Q: The site on this target, a Rap1a immunity protein domain-containing protein from Pseudomonas, sets a small nonpolar patch on a helix among glutamates, arginines and a glutamine. How can a nanobody cover the patch while satisfying its polar neighbours?

The target sequence is: MKTSNLAWIALSVIAGVLPMEHASADPDCSEPILKAEWGKEKVGTSYFTQGTYDSLQVYLDRAGCTYGPADTERILQEILARYESAPEWTSPKLNAQQMRDSVRFQLECQLSQSPIPDPITLEPRRQGVSLDAFKKMNCNTP

The starting nanobody is: EVQLVESGGGVVQPGGSLRLSCVASRIISSSSYRAWYRQTPGNQRDWLATIAPSGRKFYADSVKGRFTVSRDNAKNTVYLQMNSLRPEDTALYYCRDIYGDYWGQGTLVTVSS

The predicted pose of the binder on its target:
């Protein structure tokens, strides 16, 4: 009986340098936002004053793209265009410009972190007067 | 001071088309996103479409496939092509320059049944 199963698999460890899969052309990183959706963040310091902020959770396209504080304005303009008129974009204390400034600081602060949070969270009613104030509070002010 | 002026509104039958224009009084930032909104009485303004400086376009689900935004930077103008119009598209239509936060006065679109 002559049956030889010569299923020899040449186990070559190919220590090949595979091209890194990434680096879509830089113009394709012009679509930084994959999706954004409203959620809630608990805030408050006492049982009777505890509340929630509406929070916009922004998911960036990170496949082959890197972001930093220099991207703040272009990402912000997409956010403002789509979400500034939403019912969740409101504050009992802040006017429209103050909410825009606060969101700008929150966004820039988080884009300065390493790693950048996934998702980025933006809360229009969160008070804040400067980027430095947000950085001291780990991108969260009261 | 930048002024934005919308035009092209009017009365149209259901299923009809209109093209809105938004002209800026002077050249605006080349980094600015331009957007269209609409508003009915007693409601907040609804976002419809945005066009990035790159030409990338974004749409609200309610108008996707029916409305097309475009820009002509040489004319300092943004357009909204509205097809397959419905009575619920009746509204005051606004354009906006996002970077500068400039708004137009609005142009009325009426889709009469």
């Amino acid at each position: 009986m002559k049956t030889s199963n010569l299923a020899w698999i040449a186990l070559s460890v190919i220590a090949g340098v595979l091209p890194m899969e990434h680096a879509s052309a830089d113009p394709d990183c012009s679509e930084p936002i994959l999706k954004a959706e409203w959620g809630k963040e608990k805030v408050g310091t006492s049982y009777f004053t505890q509340g929630t902020y509406d929070s916009l959770q922004v998911y960036l396209d990170r496949a082959g793209c890197t972001y930093g504080p220099a991207d703040t304005e272009r990402i912000l303009q997409e956010i403002l265009a789509r979400y500034e008129s939403a019912p969740e974009w409101t504050s009992p204390k802040l006017n429209a410009q103050q909410m825009r400034d606060s969101v700008r600081f929150q966004l820039e602060c988080q884009l300065s972190q390493s790693p950048i949070p996934d998702p980025i969270t933006l809360e229009p009613r969160r008070q804040g007067v400067s980027l430095d104030a947000f950085k001291k509070m780990n991108c969260n002010t009261p | 001071e930048v002024q934005l002026v919308e035009s092209g509104g009017g009365v149209v039958q259901p299923g009809g088309s209109l093209r809105l224009s938004c002209v800026a009084s002077r050249i605006i930032s080349s980094s600015s996103y331009r957007a269209w909104y609409r508003q009915t009485p007693g409601n907040q303004r609804d976002w419809l479409a945005t066009i990035a400086p790159s030409g990338r376009k974004f749409y609200a689900d309610s108008v996707k496939g029916r409305f097309t935004v475009s820009r002509d930077n040489a004319k300092n103008t943004v357009y909204l092509q509205m097809n397959s119009l419905r009575p619920e598209d009746t509204a005051l239509y606004y354009c906006r320059d996002i970077y500068g936060d400039y708004w137009g006065q609005g142009t009325l679109v009426t889709v009469s049944s």

A: With each chain numbered sequentially, not by an antibody scheme, binder Trp47, Thr50 and Ile98 gather around target Ala81. Binder Tyr33 lies along the helix, while Arg56, Arg96 and Asp101 pair with target Glu31, Glu84 and Arg100, respectively. All structures and outcomes here are computed, and none is confirmed by experiment.

Q: How does the S32V mutant compare with the starting design in affinity?

A: It is predicted to fall far short. Binder Ser32, in CDR1, only grazes target Gln77, yet with valine no reliable binding pose emerges. So faint a contact does not explain the loss.

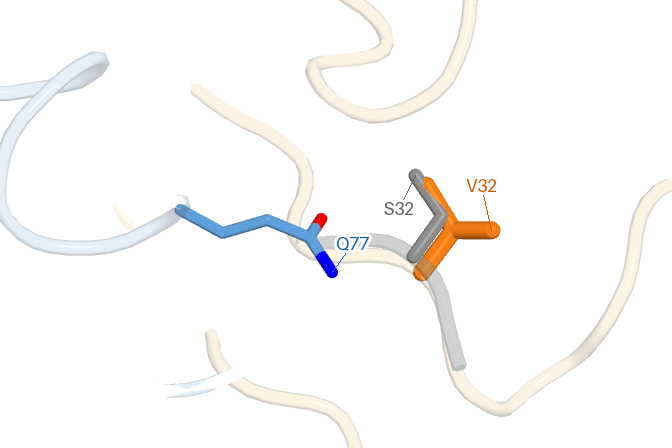
S32V is overlaid on the earlier pose near target Gln77, with the old side chain gray, the new one orange and the target's residues blue. In every panel, a dashed line is a polar contact in that particular model; only those that persist from model to model count as bonds in the text.

Q: Does the mutant with S31K, Y33H and F58Y bind more tightly?

A: No, predicted binding is far weaker. Originally, binder Ser31 and Tyr33 hydrogen-bond through their backbones to target Gln77, and both Tyr33 and CDR2's Phe58 touch target Glu78. The mutant cannot be placed with confidence, and no single mutation can be blamed.

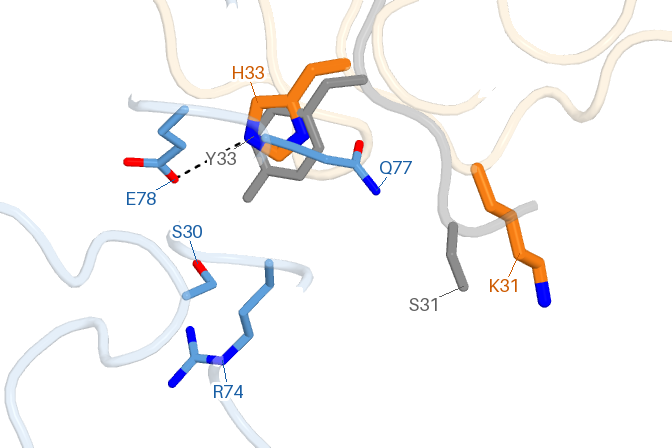
Y33H and S31K are shown with target Ser30, Arg74, Gln77 and Glu78.

Q: Is binding preserved, improved or reduced following F58T?

A: Improved, by prediction, and this mutant becomes the current lead. Where phenylalanine rests against target Glu78, threonine hydrogen-bonds to it and touches target Glu31. A small hydroxyl group plausibly suits these acids better than a nonpolar ring. CDR3 also gains hydrogen bonds, from Arg96 to the backbone of target Leu80 and from the Ile98 and Tyr99 backbones to target Arg100.

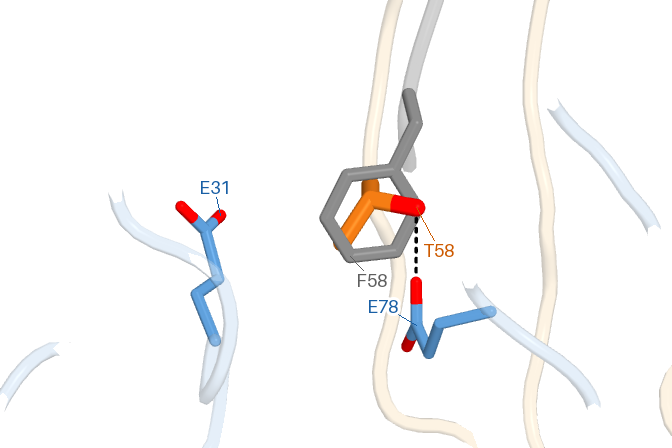
F58T is shown with target Glu31 and Glu78.

Q: How does Y33F compare with the current lead?

A: Its computed affinity is far lower. Binder Tyr33 lies against target Arg74, Gln77 and Glu78. Phenylalanine still touches the first two, but loses Glu78 and the backbone hydrogen bond to Gln77. Only the hydroxyl is removed, so it may help seat CDR1 on this polar stretch.

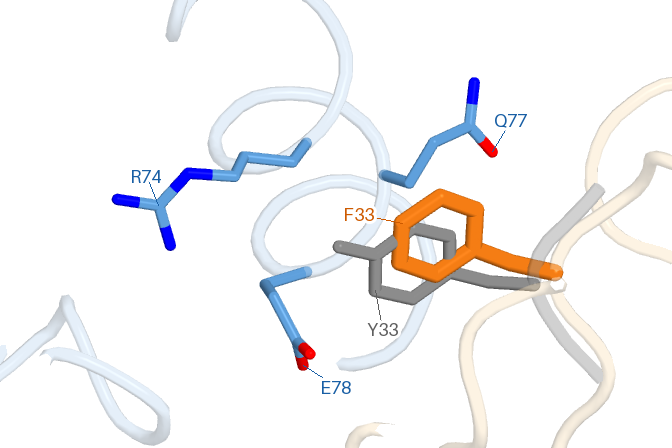
Y33F is shown with target Arg74, Gln77 and Glu78.

Q: Does R96S tighten binding?

A: No, modelled binding is much weaker, with no dependable pose. Binder Arg96 forms a salt bridge with target Glu84 and bonds to the backbone of target Leu80. Serine is probably too short for either interaction, and these seem to outweigh any repulsion from nearby target Arg100.

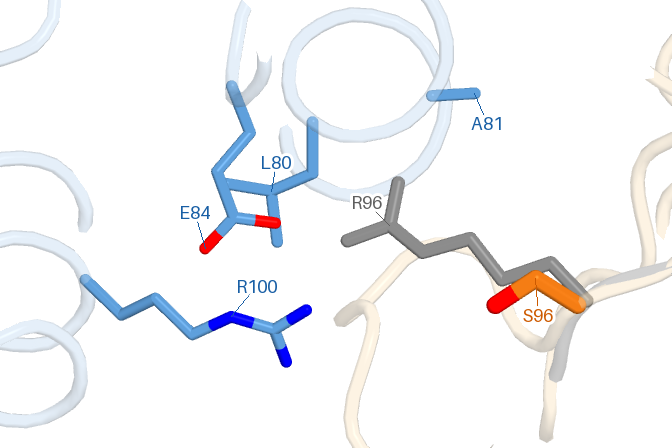
R96S is overlaid on the earlier pose with target Leu80, Ala81, Glu84 and Arg100.

Q: Does D101V preserve, improve or reduce binding?

A: It greatly reduces predicted binding. Binder Asp101, in CDR3, forms a salt bridge with target Arg100, which valine hardly reaches. The nanobody shifts, and its Arg96 loses the hydrogen bond to target Leu80. A branched, nonpolar side chain may fit poorly at this charged edge.

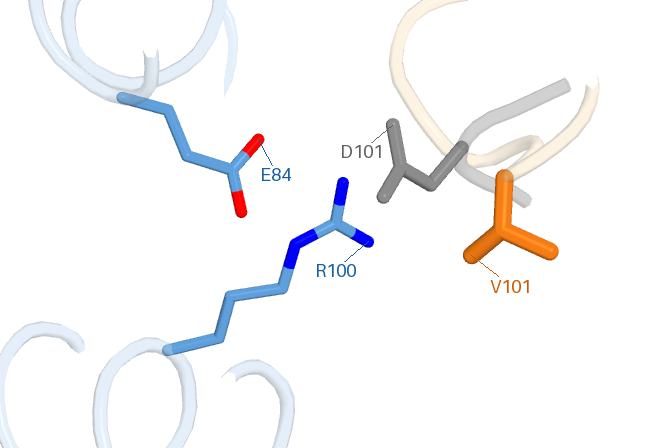
D101V is shown with target Glu84 and Arg100.

Q: How do S32Q, T58M and D101Y together compare with the current lead?

A: They fall far below it in expected affinity. Binder Ser32 has little contact to lose, but the other mutations remove the hydroxyl that bonds to target Glu78 and the charge that pairs with target Arg100. The pose is uncertain, and the effects cannot be separated.

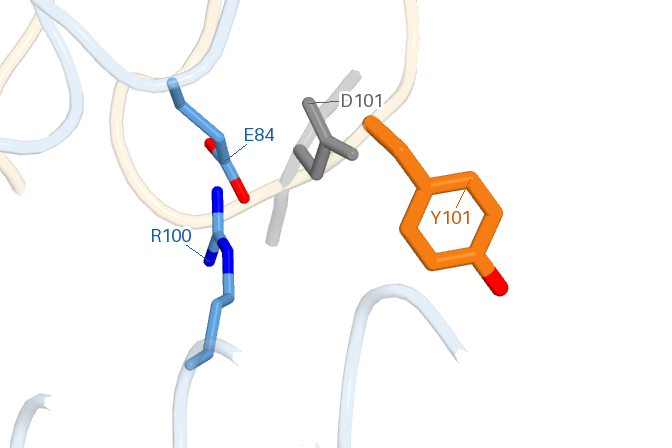
D101Y is overlaid on the earlier pose with target Glu84 and Arg100.

Q: Does the D101N mutant bind more tightly?

A: Yes, it is predicted to, and D101N joins F58T in the current lead. Asparagine gives up the salt bridge but stays against target Arg100, and no longer puts a negative charge beside target Glu84. That relief may be worth more than the ion pair. Framework Gln44 also gains contact with target Pro87.

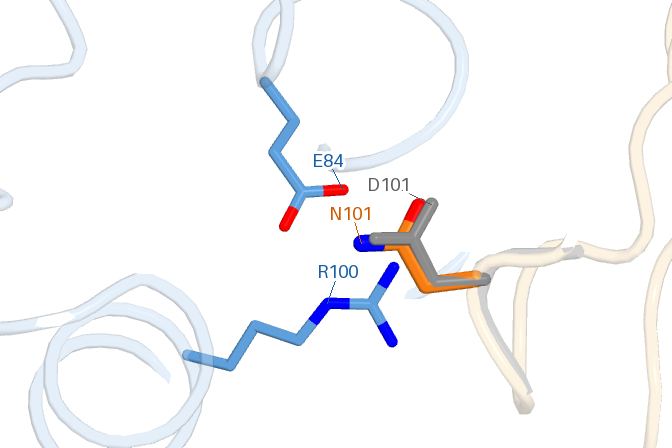
D101N is shown with target Glu84 and Arg100.

Q: Is binding preserved, improved or reduced following Y33Q, R56N and K57R?

A: Sharply reduced in the prediction, with no trustworthy pose. In the current lead, binder Arg56 rests on target Ser30 and binder Lys57 just brushes target Glu31. Removing the Tyr33 ring from its place against the helix is a plausible cause, though this mutant does not isolate it.

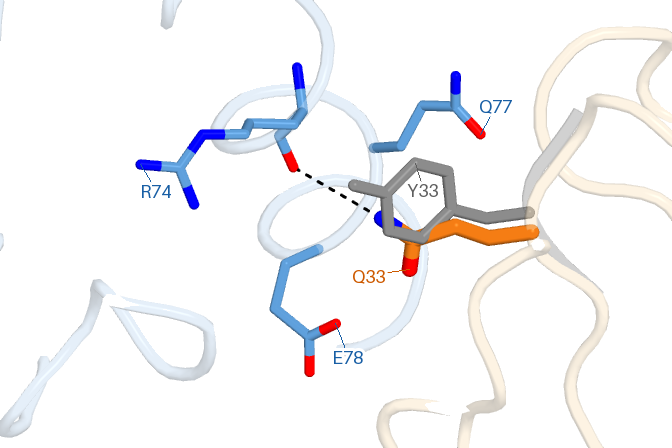
Y33Q is shown with target Arg74, Gln77 and Glu78.

Q: Where does a mutant with Y33E, T58H and I98M stand against the current lead?

A: Far behind in computed affinity, and without a clear pose. It puts an acid near target Glu78, replaces the threonine bonded to that residue, and alters the side chain covering target Leu80 and Ala81. Any of these could contribute.

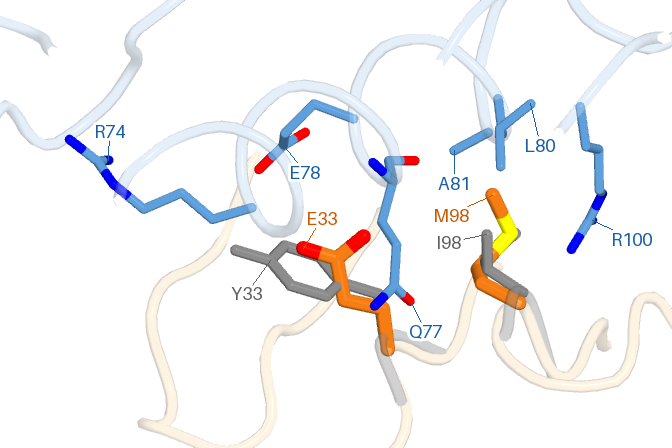
Y33E and I98M are overlaid on the earlier pose with target Arg74, Gln77, Glu78, Leu80, Ala81 and Arg100.

Q: Does Y33N alone give tighter binding?

A: No, predicted binding is far weaker, and the nanobody finds no convincing placement. Asparagine probably cannot span target Arg74, Gln77 and Glu78 as tyrosine does. Taken with Y33F, this suggests that both ring and hydroxyl matter.

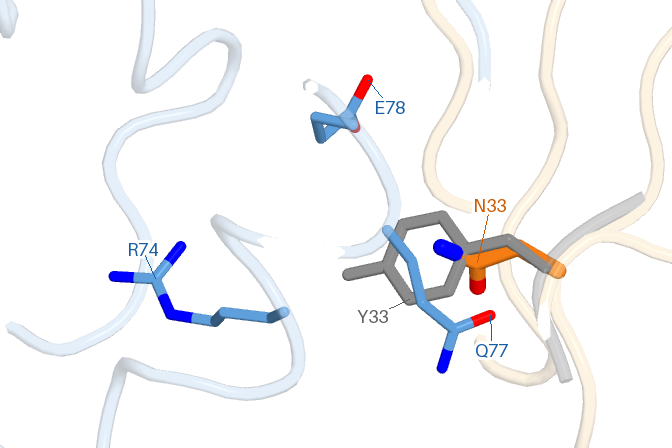
Y33N is overlaid on the earlier pose with target Arg74, Gln77 and Glu78.

Q: Do I28L, I98V and Y99T together preserve, improve or reduce binding?

A: They improve modelled binding, and all three enter the current lead. Binder Val98 still covers target Leu80 and Ala81 but leaves Gln77. Binder Thr99 drops tyrosine's contact with target Glu73 and hydrogen-bonds to target Gln77, which loses its bonds to the backbones of binder Ser31 and Tyr33. Position 28 in CDR1 makes no lasting contact before or after. No one mutation can take the credit.

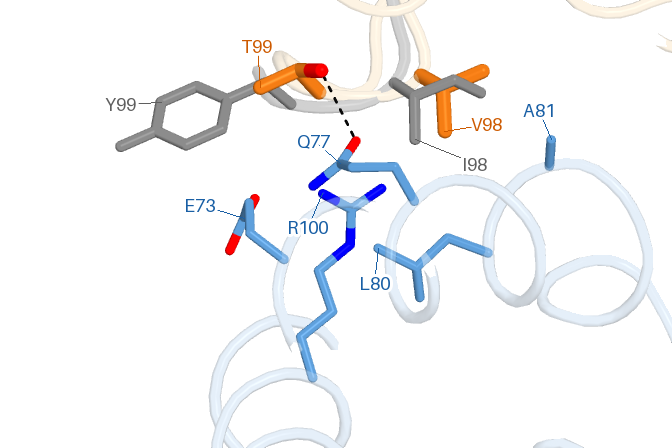
I98V and Y99T are shown with target Glu73, Gln77, Leu80, Ala81 and Arg100.

Q: How does T99V compare with the current lead?

A: It falls short in predicted affinity. Valine has nearly threonine's shape and keeps the backbone bond to target Arg100, but its side chain cannot hydrogen-bond to target Gln77. That glutamine regains its CDR1 backbone bonds and touches binder Val98, apparently without making up for the missing hydroxyl.

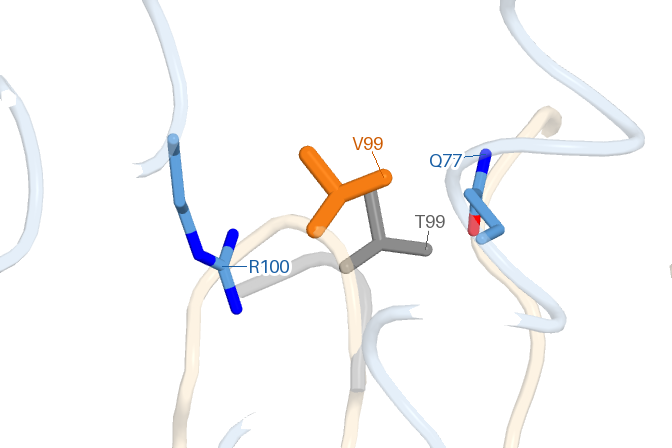
T99V is shown with target Gln77 and Arg100.

Q: Does the T58K mutant bind more tightly?

A: No, binding is expected to be weaker. Lysine forms a salt bridge with target Glu78, but loses threonine's contact with target Glu31 and brings positive charge close to target Arg82. Those costs seem to exceed the gain.

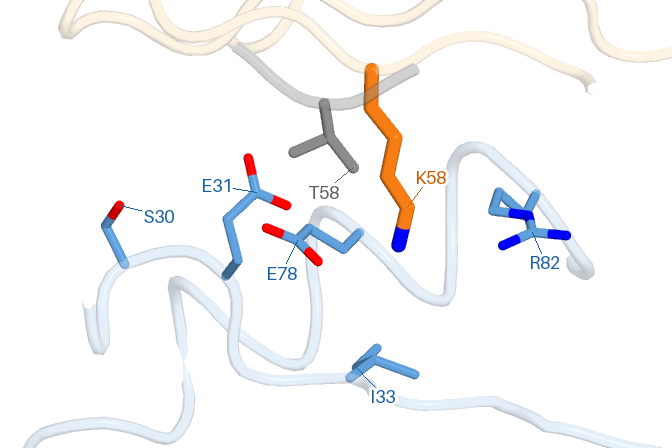
T58K is shown with target Ser30, Glu31, Ile33, Glu78 and Arg82.

Q: Is binding preserved, improved or reduced following N101G?

A: Roughly preserved, by prediction, so the current lead keeps asparagine. Glycine scarcely meets target Arg100, which suggests that asparagine's contact there adds little. Valine's earlier penalty therefore probably involves more than lost contact.

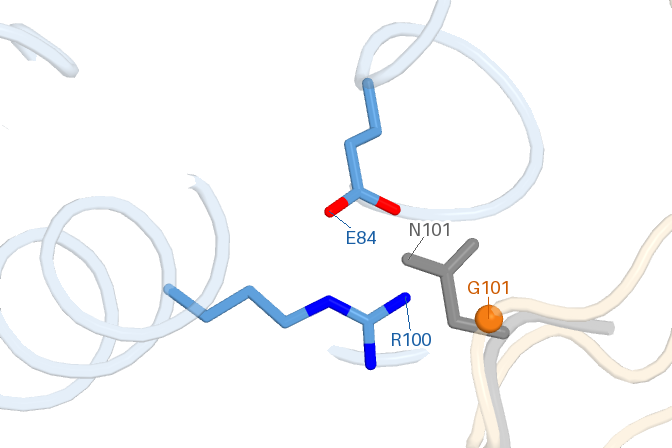
N101G is shown with target Glu84 and Arg100.

Q: Which design is best overall?

A: The one carrying I28L, F58T, I98V, Y99T and D101N. It has a confidently modelled interface and is predicted to bind far better than the starting nanobody.

Its sequence is: EVQLVESGGGVVQPGGSLRLSCVASRILSSSSYRAWYRQTPGNQRDWLATIAPSGRKTYADSVKGRFTVSRDNAKNTVYLQMNSLRPEDTALYYCRDVTGNYWGQGTLVTVSS

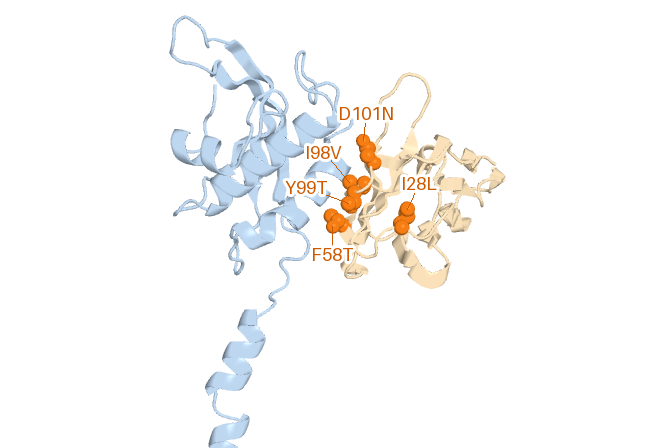
The whole final complex shows the target in pale blue and the binder in pale orange, with side chains that differ from the start as orange spheres.

Q: What does this target want from a binder?

A: The predictions favor a binder that surrounds target Ala81 with Tyr37, Trp47, Thr50 and Val98, although none of these is varied alone. Around that core, they favor binder Tyr33 against the helix, Arg96 reaching target Glu84, and small hydroxyl side chains at binder positions 58 and 99 bonding to target Glu78 and Gln77. Binder position 101 does best with neutral asparagine or glycine. They disfavor replacing binder Tyr33 or Arg96, putting valine at 32, 99 or 101, and forming salt bridges from 58 or 101, where a like charge on the target lies close by.